# A minibinder against a peptidase S24/S26 domain protein

The target was a peptidase S24/S26A/S26B/S26C domain-containing protein from unclassified Gammaproteobacteria, and the sequence used may represent a single domain of it.

Target sequence: MLNLFQVSGVSMMPSYKPRQYVLSFASRNIKKDDVIVFKDSKNEKFIKRVSWVNNEKFKVQSDNKNYPSVILGKVLETKDIIGKVIFKF

Starting binder, 63 residues: SDREVLEAIYRMFELGDAYAREVRENERATRQYYELKRKFEELGASPEDIEQFKRLLKEVLNQ

Backbone model:
């Protein structure tokens, strides 16, 4: 299952710029350094880089070094992954 | 513009490689079309996946 998203923030700069489109492929088989799209408990969507993975748990980081976020400290669950980013336009 | 690039990519997936080789108006679109085709091959994308991608592009272009 493919999904197309428009990047809305600056947290993944310089790798992904605001208003850029990305294509994701549905997969929960993630590895460190994969870029993924996932949702939180409020159904808000995020694009981040995988920093750590263990079984059904993972953590993320932002590519923008100046963008701290509460979600970067959380242990997240792979069930919330929408997909892996496979292409950017 | 980014929308012009996406529209060109959409048409290239609709009309195939012969069209893509003859269209020279947008070098970014042509480059991204072939890069994306290669990515789909690496992923083992099905014809159904390609059709879904075309639908996703059309939805963006209709906004």
């Amino acid at each position: 299952m493919l999904n197309l998203f428009q990047v809305s923030g600056v947290s993944m700069m310089p790798s992904y710029k605001p208003r850029q489109y990305v294509l994701s492929f549905a997969s929960r088989n993630i590895k460190k350094d994969d870029v993924i799209v996932f949702k939180d408990s409020k159904n808000e969507k995020f694009i981040k880089r995988v920093s750590w993975v263990n079984n059904e748990k993972f953590k993320v980081q932002s590519d923008n070094k100046n963008y701290p976020s509460v979600i970067l400290g959380k242990v997240l669950e792979t069930k919330d992954i929408i997909g892996k980013v496979i292409f950017k336009f | 513009s980014d929308r012009e690039v996406l529209e060109a990519i959409y048409r290239m997936f609709e009309l195939g490689d012969a069209y893509a080789r003859e269209v020279r108006e947008n070098e970014r679109a042509t480059r991204q079309y072939y890069e994306l085709k290669r990515k789909f091959e690496e992923l083992g994308a099905s014809p159904e996946d390609i059709e879904q991608f075309k639908r996703l592009l059309k939805e963006v272009l209709n906004q």

The helical binder lay against a largely hydrophobic surface formed mostly by the target's strands. From helix 1, L6 touched target Y21 and F89, and I9 also met F89. From helix 3, Q32, E35 and L36 gathered around target F87, K39 and L43 covered target I86, and F40 reached target L23. On helix 4, Q52 hydrogen-bonded to the backbone of target L2, F53 rested on target L23 and F89, L56 lay along target L2, N3 and L4, and V60 met target L4 and Y21.

All structures and binding outcomes described here were predicted by computation, not measured.

## Design 1: L6F+L56I

What L6F+L56I did was raise predicted binding. F6 kept the leucine's contacts with target Y21 and F89, and its ring may have suited those aromatic neighbours better. I56 held target L2 and L4 but not N3, while binder V60 drew away from target L4 and Y21. Neither mutation could be credited alone, and both entered the running best.

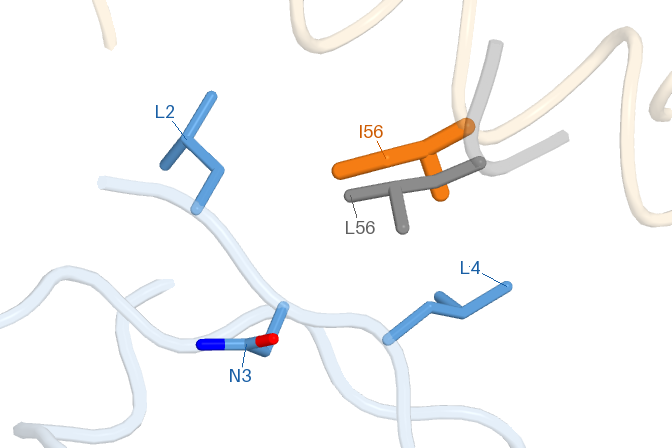
L56I beside target L2, N3 and L4, with the old side chain gray, the new one orange and target residues blue. Dashes in these pictures mark polar contacts in a single prediction; some don't hold up in repeat predictions, and the text doesn't count them.

## Design 2: L36Y+I56L

For L36Y+I56L, predicted affinity was sharply down. Y36 retained target F87 but lost F89, and L56 exchanged target L2 for L23. Despite new contacts, including a hydrogen bond from binder D49 to the target M1 backbone, binder F6, I9 and Q32 each lost an aromatic partner. The larger, more polar tyrosine may have shifted the binder.

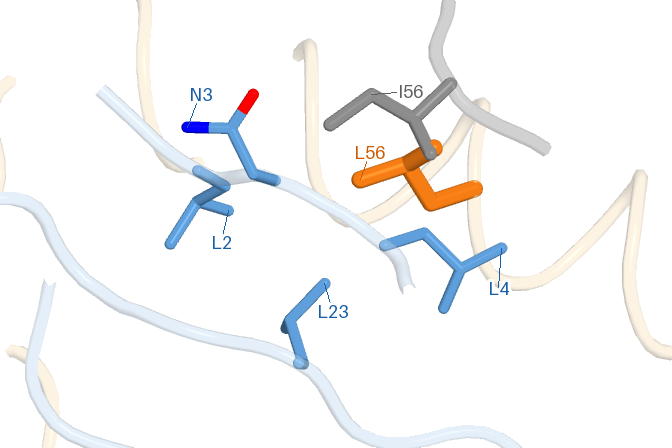
I56L beside target L2, N3, L4 and L23.

## Design 3: F6L+D49I+Q52K

As a variant of the running best, F6L+D49I+Q52K was a weaker predicted binder. L6 still met target Y21 and F89, I49 settled against target L2, and V60 recovered its starting contacts. K52, however, gave up the glutamine's packing against target M1 and L2 and its backbone hydrogen bond, a loss that may have contributed.

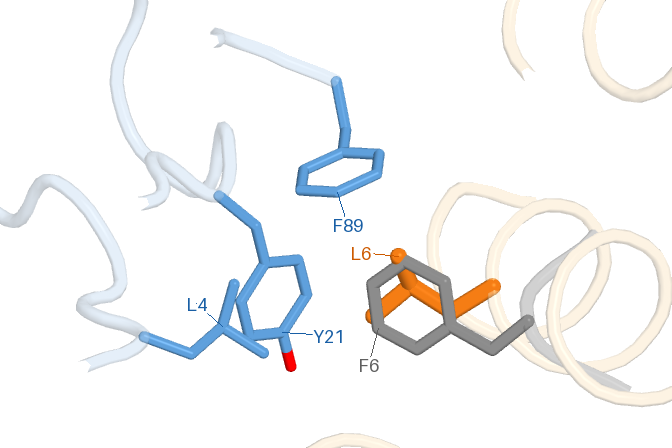
F6L beside target L4, Y21 and F89.

## Design 4: L36F+D49Y

Carrying L36F+D49Y, the binder was predicted to bind far worse than the running best. L36 had rested on target F87 and F89, whereas D49 had only grazed target L2 and F25. The variant could not be placed reliably, so crowding by the new rings remained a conjecture.

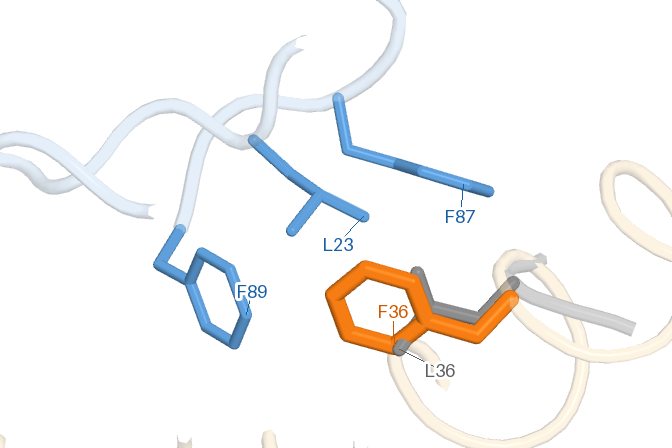
L36F with target L23, F87 and F89.

## Design 5: D2N+I56A

When D2N+I56A was compared with the running best, its computed binding was judged far worse. Binder D2 had touched target Y21, and I56 had covered target L2 and L4. No dependable bound arrangement emerged, but alanine was plausibly too short to cover those leucines.

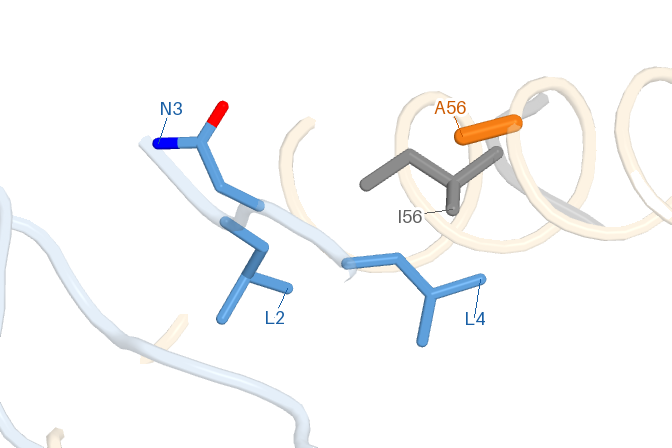
I56A with target L2, N3 and L4.

## Design 6: F6L+Q52N

The effect of F6L+Q52N was to reduce predicted binding greatly. L6 kept target Y21 and F89, and V60 regained target L4 and Y21. In this setting N52 only brushed target M1 and L2, without the backbone hydrogen bond. Losing both that bond and the ring at binder position 6 may have been costly.

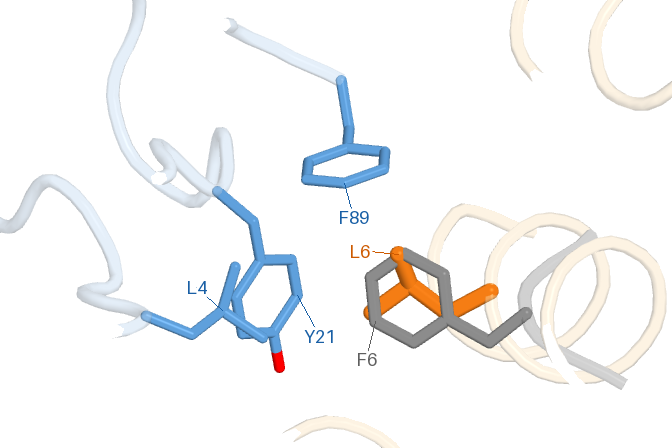
F6L beside target L4, Y21 and F89.

## Design 7: Q32Y+Q52N+V60E

For Q32Y+Q52N+V60E, predicted affinity was up. Y32 brought an aromatic ring to target F87 and F89, where glutamine had been. While V60 had scarcely reached target L4, E60 lay against L4 and Y21 and hydrogen-bonded to the latter. Binder I56 gained target N3, and this time N52 bonded to the target L2 backbone, suggesting that the shorter amide's fit depended on its surroundings. All three mutations were carried forward.

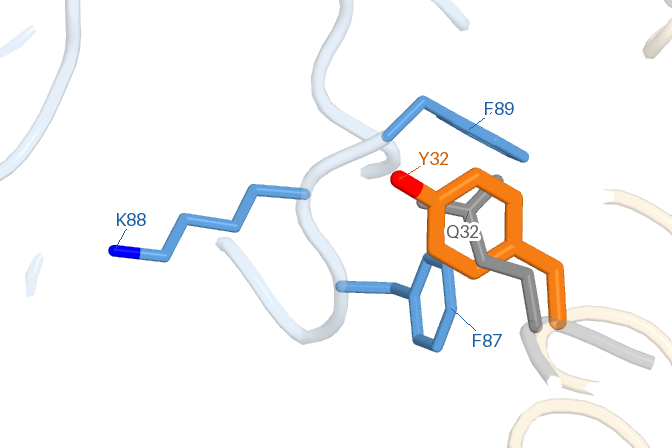
Q32Y beside target F87, K88 and F89.

## Design 8: R28Y+N52Y+E60K

Relative to the running best, R28Y+N52Y+E60K was a far weaker binder in the model. R28 had grazed target F89, and Y28 found no lasting partner. Y52 leaned on target M1 and L2, and K60 on target L4 and Y21, but neither kept its predecessor's hydrogen bond. Binder F53 also lost target F89, and I56 lost target N3. The added bulk apparently could not replace these interactions.

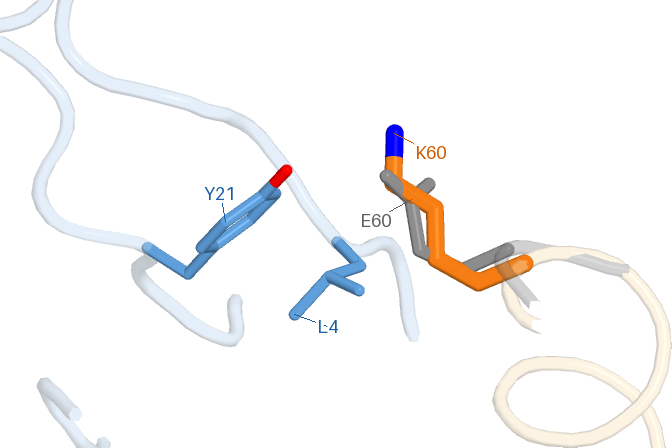
E60K beside target L4 and Y21.

## Design 9: E35R+F53L

With E35R+F53L, the binder was expected to bind worse than the running best. R35 touched target F87 just as glutamate had. F53 had spanned target L2, L23 and F89, whereas L53 reached only L23, making the smaller side chain the likelier cause.

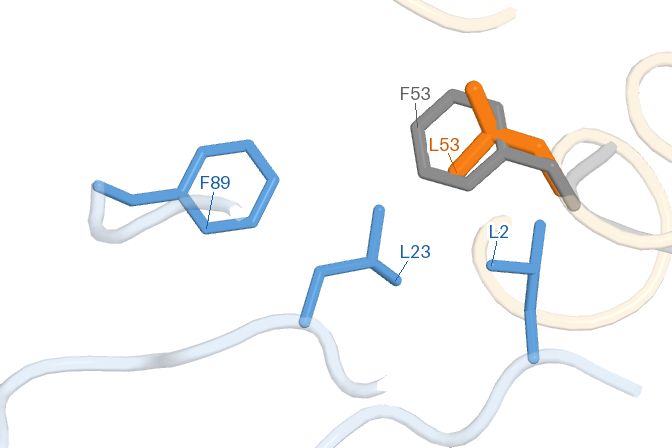
F53L beside target L2, L23 and F89.

## Design 10: A45L+I56L+N62A

Assessed against the running best, A45L+I56L+N62A was judged better in predicted binding. In a binder loop, A45 had made no lasting contact, but L45 reached target L2 and F25. L56 kept the isoleucine's partners, target L2, N3 and L4, and position 62 stayed off the interface. The wider hydrophobic coverage from L45 was the most plausible explanation, though it was not tested alone. This design became the running best.

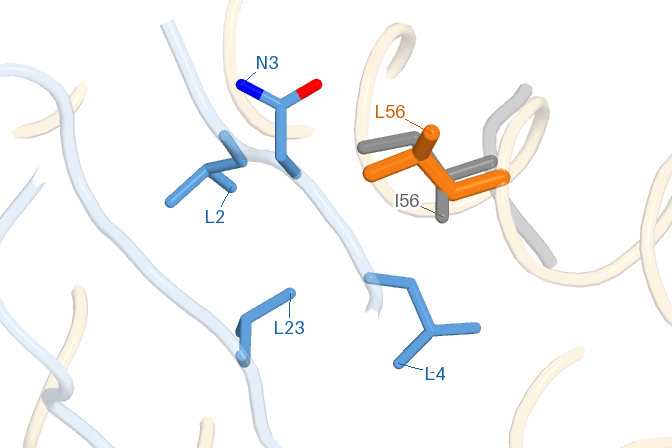
I56L beside target L2, N3, L4 and L23.

## Design 11: D2I+T30A+E35Q

What D2I+T30A+E35Q did, essentially, was leave predicted binding as it was. Binder I2 still met target Y21, Q35 still met target F87, and position 30 had no steady partner before or after. Neither contact seemed to require a negative charge. The mutations were not retained.

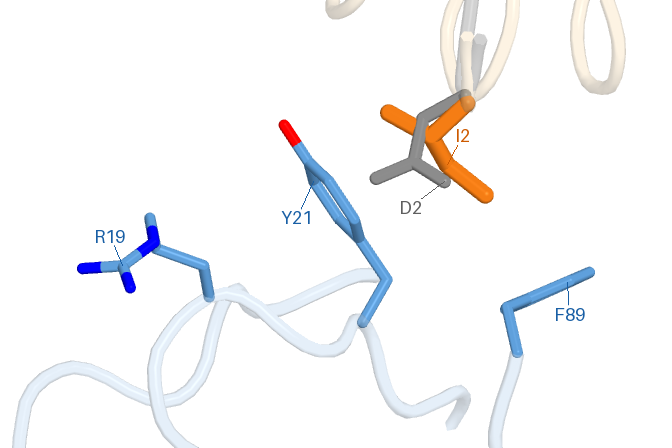
D2I beside target R19, Y21 and F89.

## Design 12: L36K+K39E

For L36K+K39E, computed affinity fell steeply. K36 kept target F87 and hydrogen-bonded to the target K88 backbone, but left F89. E39 lost the lysine's contact with target I86 and only skimmed F87. Binder D2, Y32 and E35 lost contacts too. A charged group probably fitted poorly where leucine had met two aromatic rings.

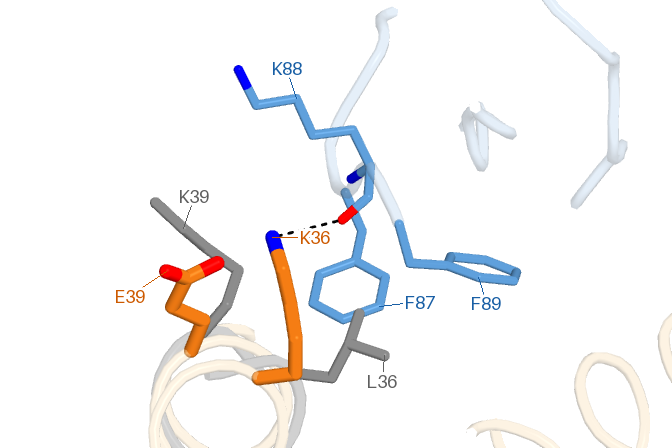
L36K+K39E beside target F87, K88 and F89, with the old binder laid onto the new pose.

## Design 13: E35Q+K37R+E48A

As a variant of the running best, E35Q+K37R+E48A was predicted to be about equally effective. Q35 preserved the contact with target F87, while positions 37 and 48 had no stable target contact in either form. The running best stayed unchanged.

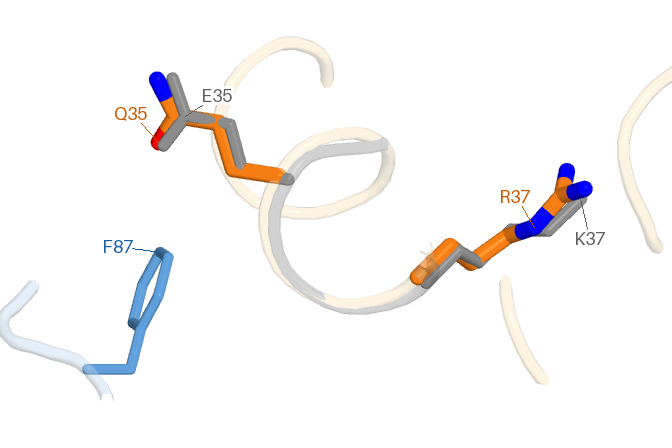
E35Q+K37R with target F87.

## Design 14: R28K+F53M+L56A

Carrying R28K+F53M+L56A, the binder was modelled to bind far worse. No trustworthy complex was obtained, leaving the new contacts unknown. R28 had been marginal, but F53 had covered target L23 and F89, and L56 target L2, N3 and L4. Reducing both hydrophobic side chains probably removed much of helix 4's support.

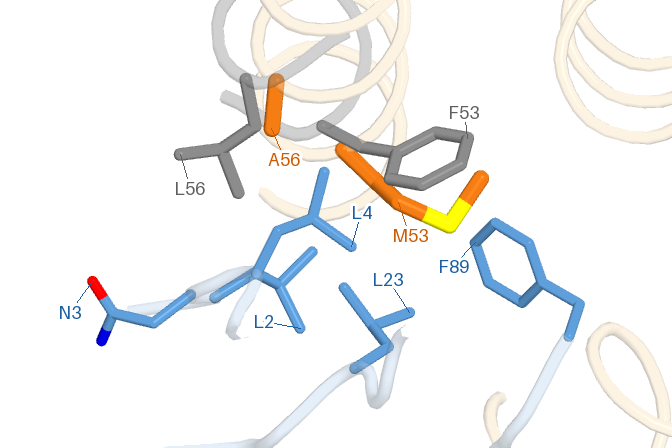
F53M+L56A with target L2, N3, L4, L23 and F89.

## Design 15: F6L+Y32Q+N52Q

Set against the running best, F6L+Y32Q+N52Q was judged far worse in predicted binding. F6 had touched target L4, Y21 and F89, but L6 held none steadily. Q32 kept target F87 and F89, and Q52 kept the backbone hydrogen bond while adding packing against target M1 and L2. Binder F40 lost target L2. Since the bond survived, removal of the two rings seemed the likelier cause.

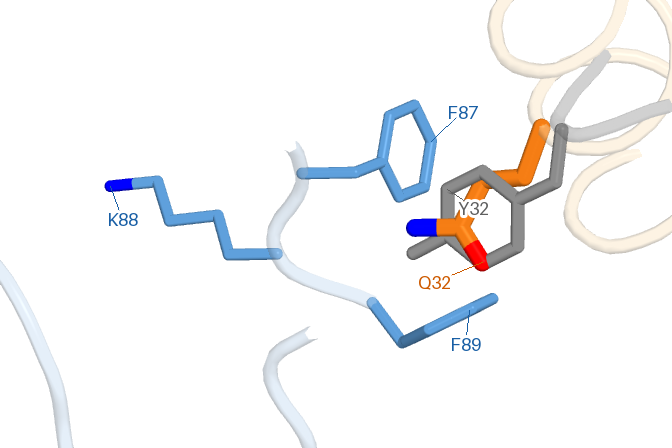
Y32Q beside target F87, K88 and F89.

## Design 16: L36S+L43I+D49E

The effect of L36S+L43I+D49E was a large drop in predicted binding. S36 touched target F87 but no longer F89, I43 stayed on target I86, and E49 remained peripheral. Binder D2 lost target Y21, and F40 lost target L2. Small, polar serine probably could not reproduce the leucine's fit.

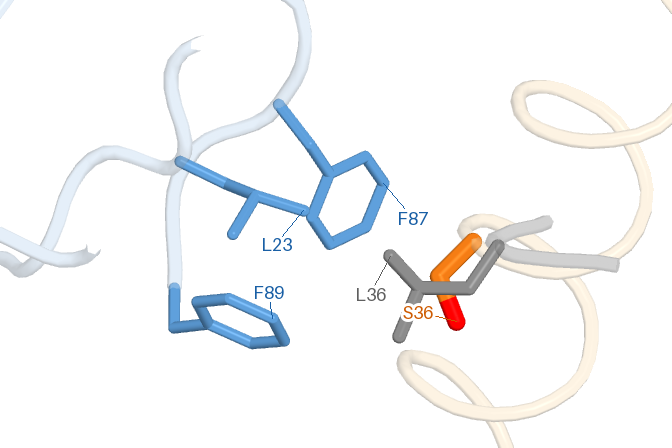
L36S beside target L23, F87 and F89.

## Design 17: F40L+L43I+L56I

For F40L+L43I+L56I, expected affinity was sharply down. L40 kept target L2 but lost L23, I43 added target F25 to I86, and I56 lost target N3. Binder F53 traded target F89 for L2. Because isoleucine at position 56 had served in earlier running bests, the helix 3 mutations were more suspect, particularly the loss of the F40 ring.

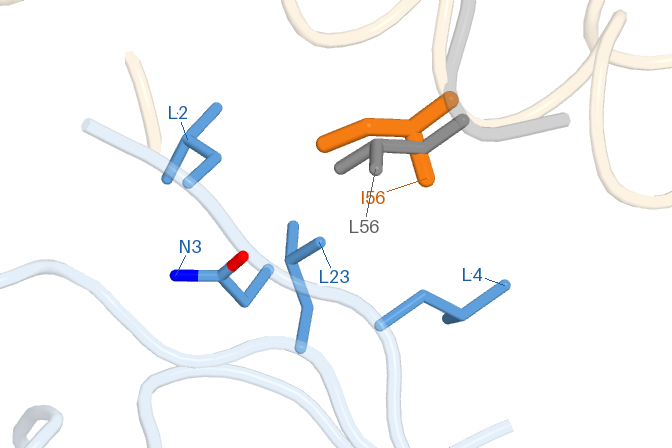
L56I beside target L2, N3, L4 and L23.

## The final design

Design 10 was the best overall, with far better predicted binding than the start. It carried L6F+Q32Y+A45L+Q52N+V60E+N62A, position 56 having returned to leucine, and its interface was modelled with confidence.

Final sequence: SDREVFEAIYRMFELGDAYAREVRENERATRYYYELKRKFEELGLSPEDIENFKRLLKEELAQ

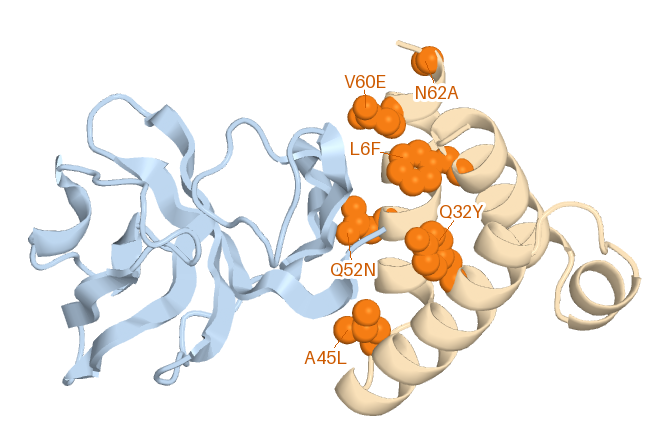
The whole final complex, with the target pale blue, the binder pale orange and side chains that differ from the start as orange spheres.

## What the target wants from a binder

The predictions favored aromatic side chains against the target's Y21, F87 and F89, supplied by binder F6 and Y32, with the rings of F40 and F53 over target L23. They also favored leucine at binder position 45, reaching target L2 and F25, and leucine or isoleucine at 56, covering target L2 and L4. Around this hydrophobic core, the preferred designs had an amide at 52 bonded to the target L2 backbone and glutamate at 60 bonded to target Y21. Since mutations always came in groups, these preferences are inferences.

Binder position 36 appeared to need leucine's size and nonpolar character, as every design with tyrosine, phenylalanine, lysine or serine there fared far worse. Positions 30, 35, 37, 48 and 62 looked more permissive. The predictions argued against alanine at 56, against giving up the rings at 6, 32, 40 and 53, and against replacements at 52 and 60 that forfeit their hydrogen bonds.